The binder covers a mostly helical face of Protein C10 from an unclassified Amoebophrya, a surface rich in methionine and other nonpolar side chains. Structures and outcomes here all come from prediction, with no binding measured in the laboratory.

Target sequence: MPPQLTPEQAKTALDEIWNRFQQPGNKKKLTDLVDECNNAENPMMAKMQKFPAAVTEIVGDLMAALGFQETELMMGVFQIQMHAAKDPDMQHKVGFLMQAFTGNMPSEKSCDAGCCEAEVCD

Starting binder, with three helices and 66 residues: SPLMFYLLMEALPPIWDVIKKEGSPEKIIKALRKYEDEVLEKLDSEKDKERVKELFRQMIEYVKQQ

Each mutant is built from, and compared with, the incumbent, the best design so far. Mutations are always in the binder, and the residues listed as their contacts belong to the target.

## Mutant 1

Problem: In helix 1, binder Pro2 grazes target Met48, Gln49 and Pro52, while Met4 rests on Thr71. What do p.Pro2Ala and p.Met4Tyr do?

Solution: The pair is predicted to be neutral, so the incumbent stays. Ala2 brushes Met48 and Pro52, and Tyr4 hardly reaches Thr71. These edge contacts probably contribute little.

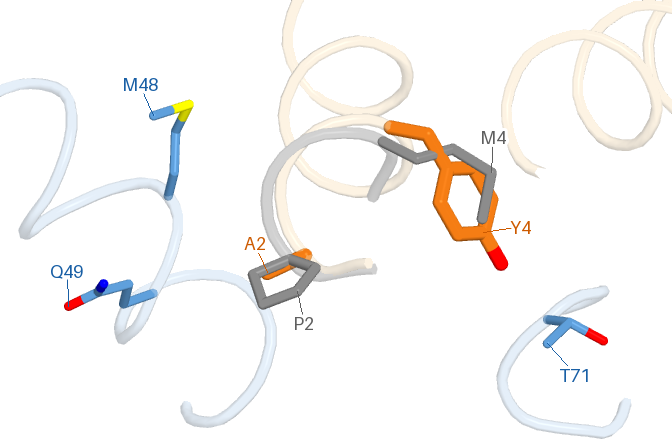
Mutations p.Pro2Ala and p.Met4Tyr near target Met48, Gln49 and Thr71, with old side chains gray, new ones orange and target residues blue. Only one of the repeated predictions is pictured each time, with dashes for its possible hydrogen bonds; a bond that most other predictions lack is treated as absent in the text.

## Mutant 2

Problem: Leu32 in helix 2 contacts target Phe78, and terminal Gln66 skims Gln4. How do p.Leu32Tyr and p.Gln66Arg fare?

Solution: Predicted binding is weaker. Tyr32 touches Phe78 and Met82, but binder Ile19 loses Phe78, and Arg66 lies against positively charged Lys86. Crowding or charge repulsion could be responsible.

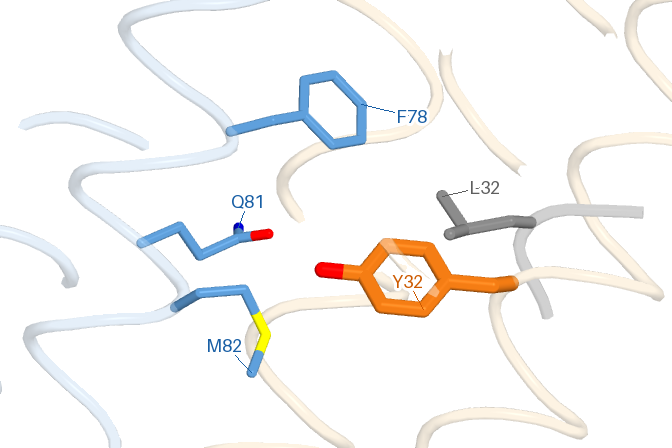
Mutation p.Leu32Tyr with target Phe78, Gln81 and Met82.

## Mutant 3

Problem: In helix 1, Met9 contacts target Phe51, Pro52, Val55, Met74 and Phe101, and Pro13 meets Met98 and Thr102. What follows from p.Met9Ala and p.Pro13Lys?

Solution: This mutant is superior by the score and becomes the incumbent. Ala9 keeps only Met74, while Lys13 adds Gln99 and a hydrogen bond to Thr102. Removing a mid-helix proline may steady the helix, and binder Phe5 now reaches Val55, perhaps compensating for the smaller Ala9. Neither mutation is tested alone.

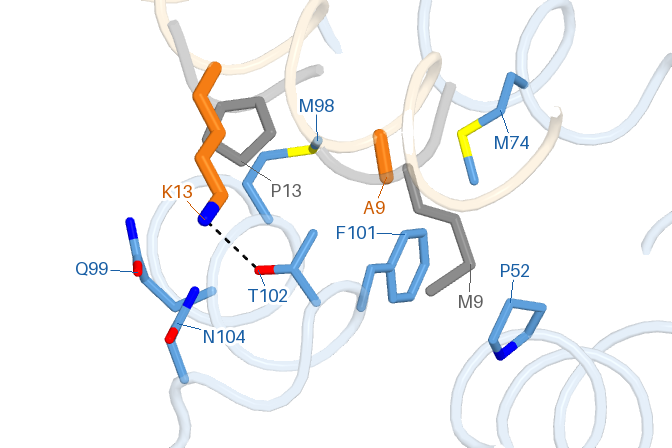
Mutations p.Met9Ala and p.Pro13Lys with target Pro52, Met74, Met98 and Thr102.

## Mutant 4

Problem: Tyr35 in helix 2 has no lasting contact; in helix 3, Gln58 touches target Pro2 and Gln65 hydrogen-bonds to Gln4. What about p.Tyr35Gln, p.Gln58Ser and p.Gln65Ala?

Solution: The score is essentially unchanged, and the incumbent remains. Ser58 merely grazes Met75, and Gln35 and Ala65 make no stable contact. Both glutamine contacts appear dispensable.

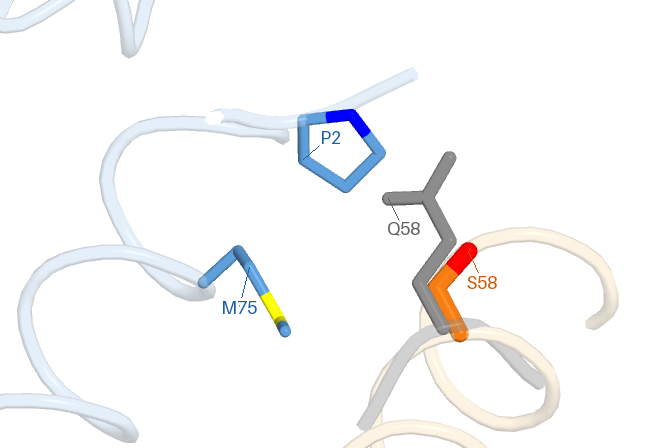
Mutation p.Gln58Ser with target Pro2 and Met75.

## Mutant 5

Problem: Early in helix 1, Leu3 touches target Met48, and Tyr6 touches Lys47, Met48 and Thr102. What is the effect of p.Leu3Lys and p.Tyr6Phe?

Solution: Predicted binding is stronger, and both mutations carry forward. Lys3 retains Met48, while Phe6 keeps tyrosine's partners and adds Met44. A ring without a hydroxyl may suit this methionine patch, although Lys3 could also contribute.

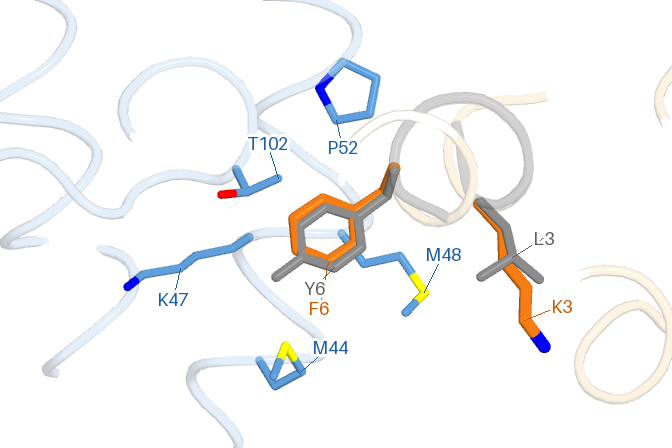
Mutations p.Tyr6Phe and p.Leu3Lys with target Met44, Lys47, Met48 and Thr102.

## Mutant 6

Problem: Leu12, midway along helix 1, contacts target Met74, Val77 and Phe78, with a backbone hydrogen bond to Gln81. Leu32 also meets Phe78. How do p.Leu12Ile and p.Leu32Gln compare?

Solution: They are inferior by the score. Ile12 trades Phe78 for Met98, polar Gln32 scarcely touches Phe78, and binder Ile15 loses it too. Poorer cover of that ring is a plausible cause.

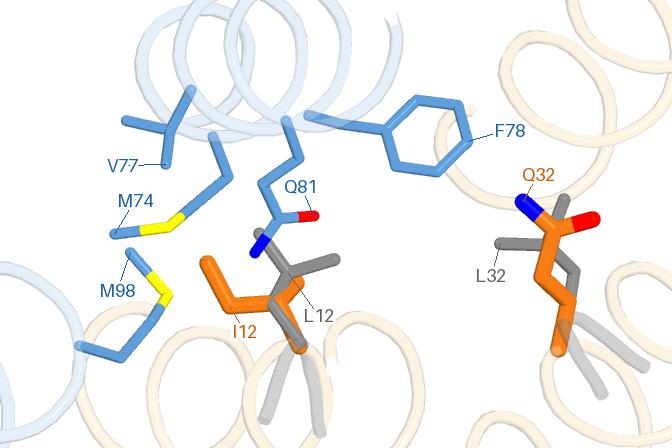
Mutations p.Leu12Ile and p.Leu32Gln with target Met74, Val77, Phe78 and Met98.

## Mutant 7

Problem: Tyr62 in helix 3 contacts target Gln4, Met75, Gln79 and Met82 and hydrogen-bonds to His83. With Leu12 still on Met74, Val77 and Phe78, what do p.Leu12Met and p.Tyr62Pro bring?

Solution: The combination is predicted to be deleterious. Met12 exchanges Val77 for Met98, and Pro62 only brushes Gln4. Proline gives up the ring's broad contact and may also distort helix 3.

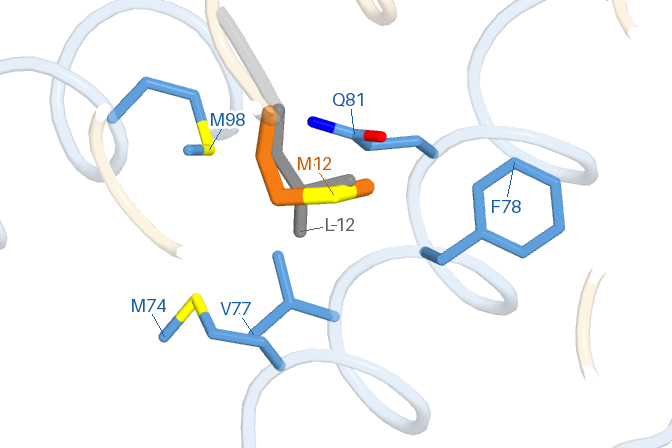
Mutation p.Leu12Met with target Met74, Val77, Phe78 and Met98.

## Mutant 8

Problem: Phe6 lies against target Met44, Lys47, Met48 and Thr102, and Gln58 against target Pro2. What happens with p.Phe6Trp and p.Gln58Glu?

Solution: Predicted binding is about the same, so neither is kept. Trp6 has the same partners, suggesting room for a larger ring. Glu58 keeps Pro2 but approaches like-charged Glu72, possibly offset by a new salt bridge from binder Arg51 to that residue.

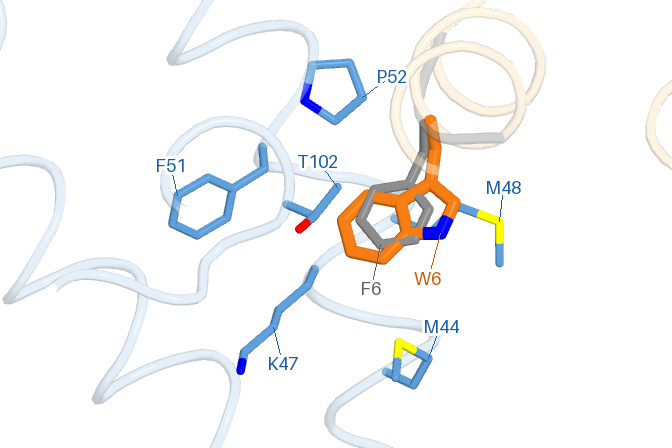
Mutation p.Phe6Trp with target Met44, Lys47, Met48 and Thr102.

## Mutant 9

Problem: Leu8 and Ala9 in helix 1 both touch target Met74. What results from p.Leu8Gly and p.Ala9Arg?

Solution: The mutant is inferior by the score. Gly8 nearly loses Met74, and Arg9 instead contacts Pro52, hydrogen-bonding to its backbone. Binder Phe5 leaves Val55 and Leu73. Arginine may displace that ring, and glycine may loosen the helix.

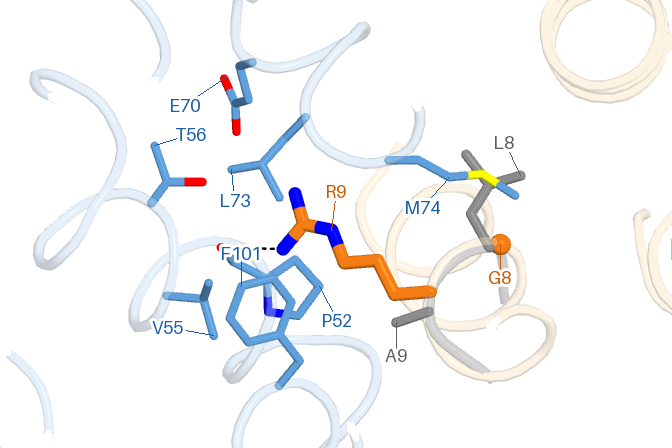
Mutations p.Ala9Arg and p.Leu8Gly with target Pro52, Val55, Leu73 and Met74.

## Mutant 10

Problem: Trp16 in helix 1 spans target Gln81, Ala84, Ala85, Gln91 and Val94, while Phe6 covers Met44, Lys47, Met48 and Thr102. How do p.Phe6Leu and p.Trp16Tyr perform?

Solution: Predicted binding weakens. Leu6 retains only Met48, and Tyr16 loses Ala85 and Gln91. Either smaller side chain may leave its site underfilled.

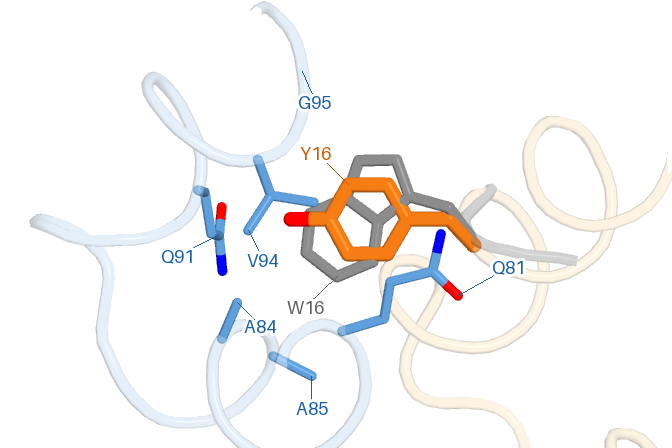
Mutation p.Trp16Tyr with target Gln81, Ala84, Ala85, Gln91 and Val94.

## Mutant 11

Problem: Leu8 touches target Met74; in helix 3, Met59 meets Met75 and Phe78, and Val63 meets Phe78 and Met82. What do p.Leu8Thr, p.Met59Ile and p.Val63Thr change?

Solution: Together they are predicted to be neutral and are not adopted. Thr8 and Ile59 preserve the old contacts, while Thr63 only skims its partners. Binder Tyr62 loses its His83 hydrogen bond, but it and binder Ile28 gain Phe78, which may compensate.

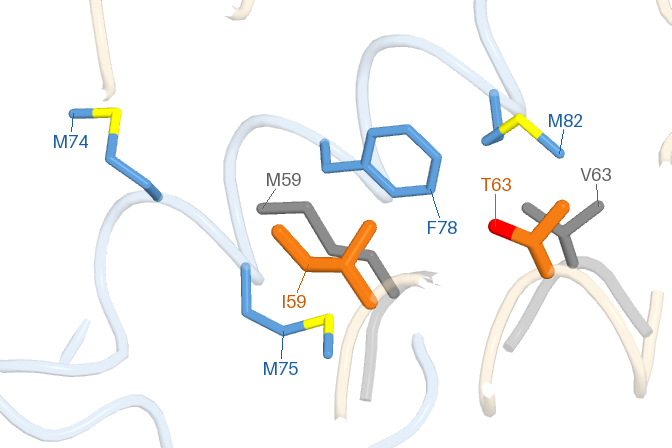
Mutations p.Met59Ile and p.Val63Thr with target Met75, Phe78 and Met82.

## Mutant 12

Problem: Leu32 rests on target Phe78, and Tyr62 on Gln4, Met75, Gln79 and Met82, with its bond to His83. What is predicted for p.Leu32Trp and p.Tyr62Arg?

Solution: Predicted binding is much weaker. Trp32 still meets Phe78. Arg62 keeps Gln4 and hydrogen-bonds to the backbone of target Pro2, but abandons the other partners. A flexible, charged chain probably replaces the ring poorly, and tryptophan's bulk may add strain.

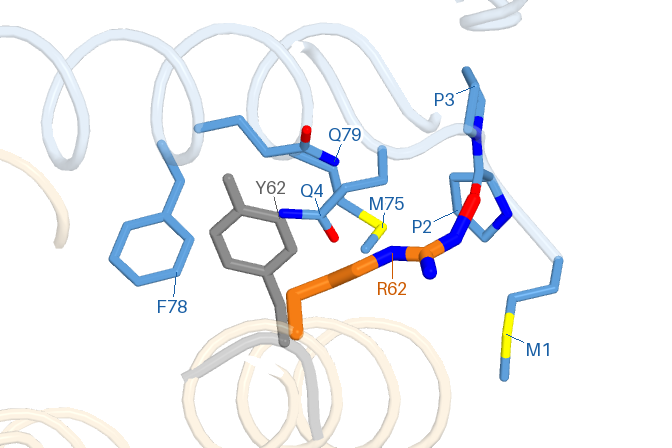
Mutation p.Tyr62Arg with target Pro2, Gln4, Met75 and Gln79.

## Mutant 13

Problem: Ile19 in helix 1 contacts target Phe78, Gln81 and Met82, and Tyr62 also meets Met82 while bonding to His83. How do p.Ile19Phe and p.Tyr62Phe rank?

Solution: They are inferior by the score. Phe19 keeps the same partners, and Phe62 adds Phe78 but cannot bond to His83. Mutant 11 loses that bond without a net penalty, so crowding by Phe19 may matter as well; binder Ile28 loses Met82.

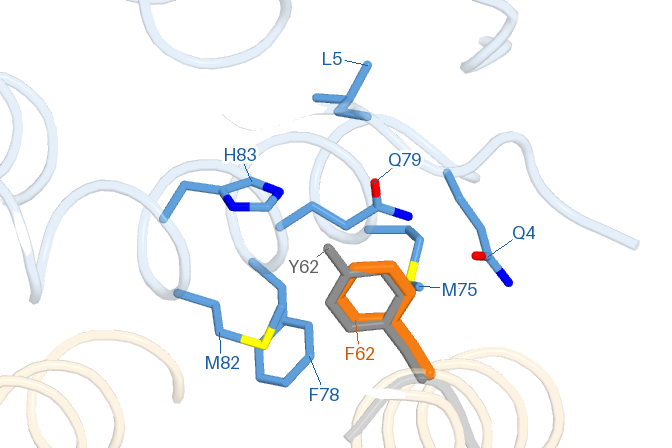
Mutation p.Tyr62Phe with target Phe78, Gln79, Met82 and His83.

## Mutant 14

Problem: Phe6 contacts target Met44, Lys47, Met48 and Thr102, and Met59 contacts Met75 and Phe78. What comes of p.Phe6Tyr and p.Met59Val?

Solution: This pair is predicted to be deleterious. Tyr6 hydrogen-bonds to the Thr102 backbone but loses Met44, while Val59 keeps its partners. The result fits mutant 5 in suggesting that the hydroxyl is unhelpful, though the shorter valine may share the blame.

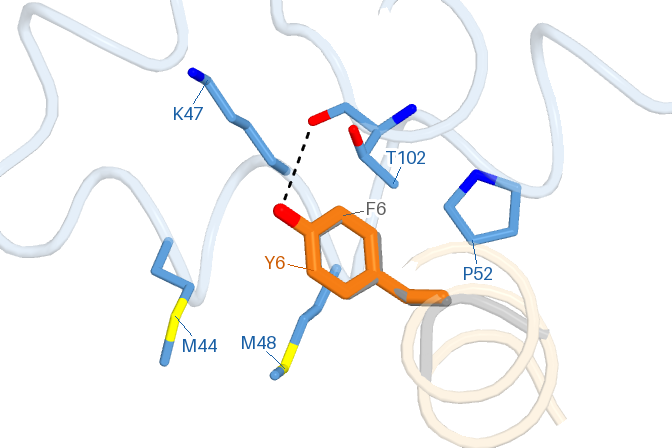
Mutation p.Phe6Tyr with target Met44, Lys47, Met48 and Thr102.

## Mutant 15

Problem: Lys20 in helix 1 has no persistent contact, and Met59 lies on target Met75 and Phe78. What do p.Lys20Thr and p.Met59Ile do?

Solution: The score holds level, leaving the incumbent in place. Thr20 remains clear of the target, and Ile59 keeps both partners. As in mutant 11, isoleucine seems an adequate nonpolar substitute.

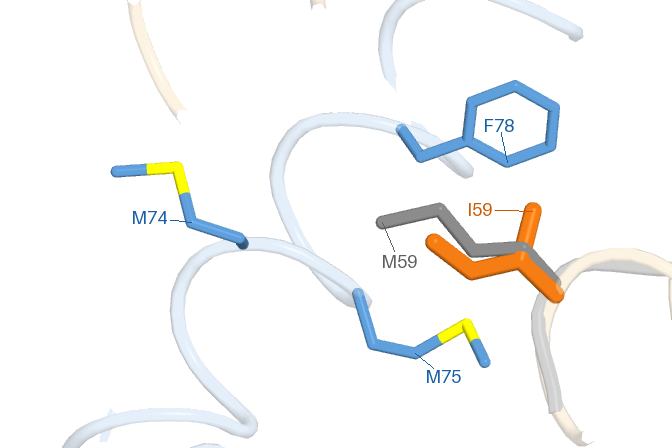
Mutation p.Met59Ile with target Met74, Met75 and Phe78.

## Mutant 16

Problem: Leu8 touches target Met74, Leu12 touches Met74, Val77 and Phe78, and Gln58 touches target Pro2. How do p.Leu8Arg, p.Leu12Lys and p.Gln58Tyr fare?

Solution: The mutant is far inferior by the score. Arg8 adds a hydrogen bond to the Glu70 backbone, and Tyr58 keeps Pro2. Lys12 exchanges Val77 and Phe78 for Met98 and Phe101. Placing its charge among nonpolar residues is a likely cost, though untested alone.

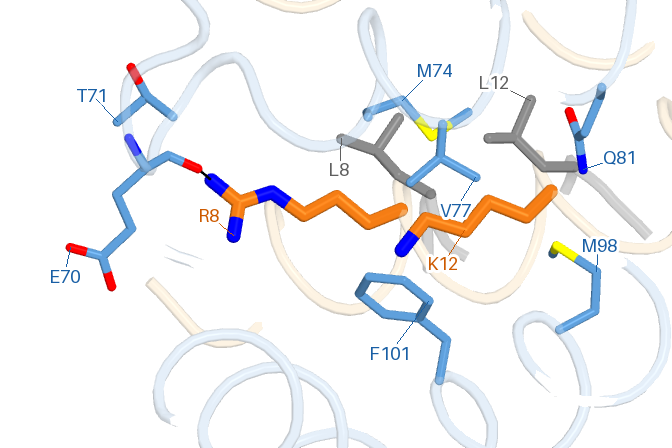
Mutations p.Leu12Lys and p.Leu8Arg with target Glu70, Met74, Val77, Met98 and Phe101.

## Mutant 17

Problem: In helix 1, binder Pro2 now rests on target Pro52, and Glu10 on Thr102. What follows from p.Pro2Ile and p.Glu10Val?

Solution: Predicted binding is weaker. Ile2 adds Gln49, but Val10 hardly reaches Thr102, and binder Lys13 loses its hydrogen bond there. Glu10 may help position that lysine.

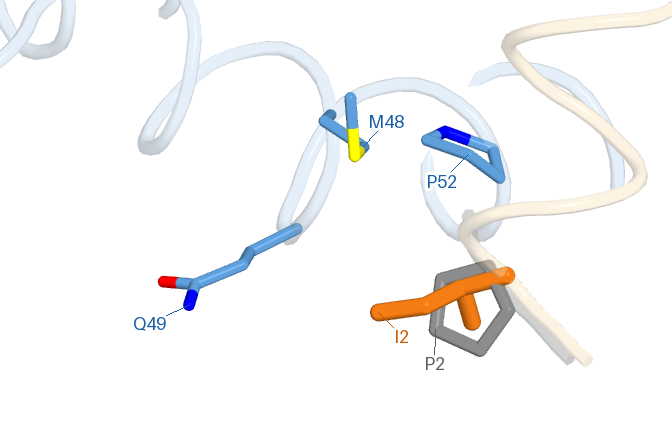
Mutation p.Pro2Ile with target Met48, Gln49 and Pro52.

## Mutant 18

Problem: Leu8 touches target Met74; in helix 3, Glu50 has no lasting contact and Arg51 touches Thr71. What is the effect of p.Leu8Glu, p.Glu50Arg and p.Arg51Gln?

Solution: The set is predicted to be beneficial and becomes the incumbent. Glu8 retains Met74, Arg50 stays off the target, and Gln51 grazes Thr71. Binder Leu55 and Met59 gain Met74, and Tyr62 gains Phe78. Helix 3 may sit more snugly, but the contacts do not reveal which mutation is responsible.

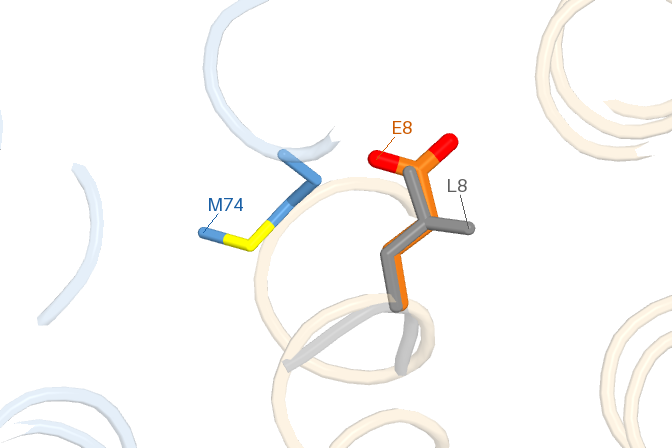
Mutation p.Leu8Glu with target Met74.

## The resulting design

Mutant 18 is the best overall, far superior to the start by the score, with a confidently predicted interface. It carries p.Leu3Lys, p.Tyr6Phe, p.Leu8Glu, p.Met9Ala, p.Pro13Lys, p.Glu50Arg and p.Arg51Gln.

Final sequence: SPKMFFLEAEALKPIWDVIKKEGSPEKIIKALRKYEDEVLEKLDSEKDKRQVKELFRQMIEYVKQQ

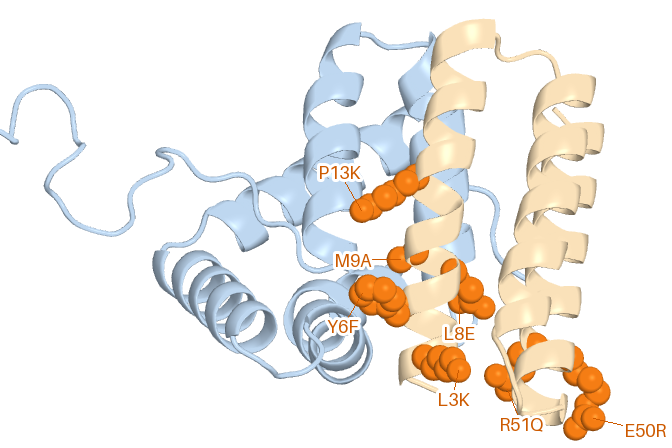
The final complex, with the target pale blue, the binder pale orange and side chains that differ from the start as orange spheres.

## What the target wants

The predictions favor nonpolar cover over target Met74, Met75, Phe78 and Met82, supplied by binder Leu12, Ile15, Ile19, Ile28, Leu32, Leu55, Val63 and methionine or isoleucine at 59. They also favor large rings: binder Phe5 near target Val55, phenylalanine or tryptophan at 6 against target Met44 and Met48, binder Trp16 beside target Gln81 and Val94, and binder Tyr62 beside target Met82 and His83. Binder Ala9, Glu10 and Lys13 form a favored arrangement facing target Met74 and Thr102, while position 8 accepts threonine or glutamate.

The predictions argue against charge at binder position 12, losing the ring at 62, smaller side chains at 6 and 16, bulky rings at 32, and arginine at 9 or 66. Because every mutant combines mutations, these preferences for individual positions remain inferences.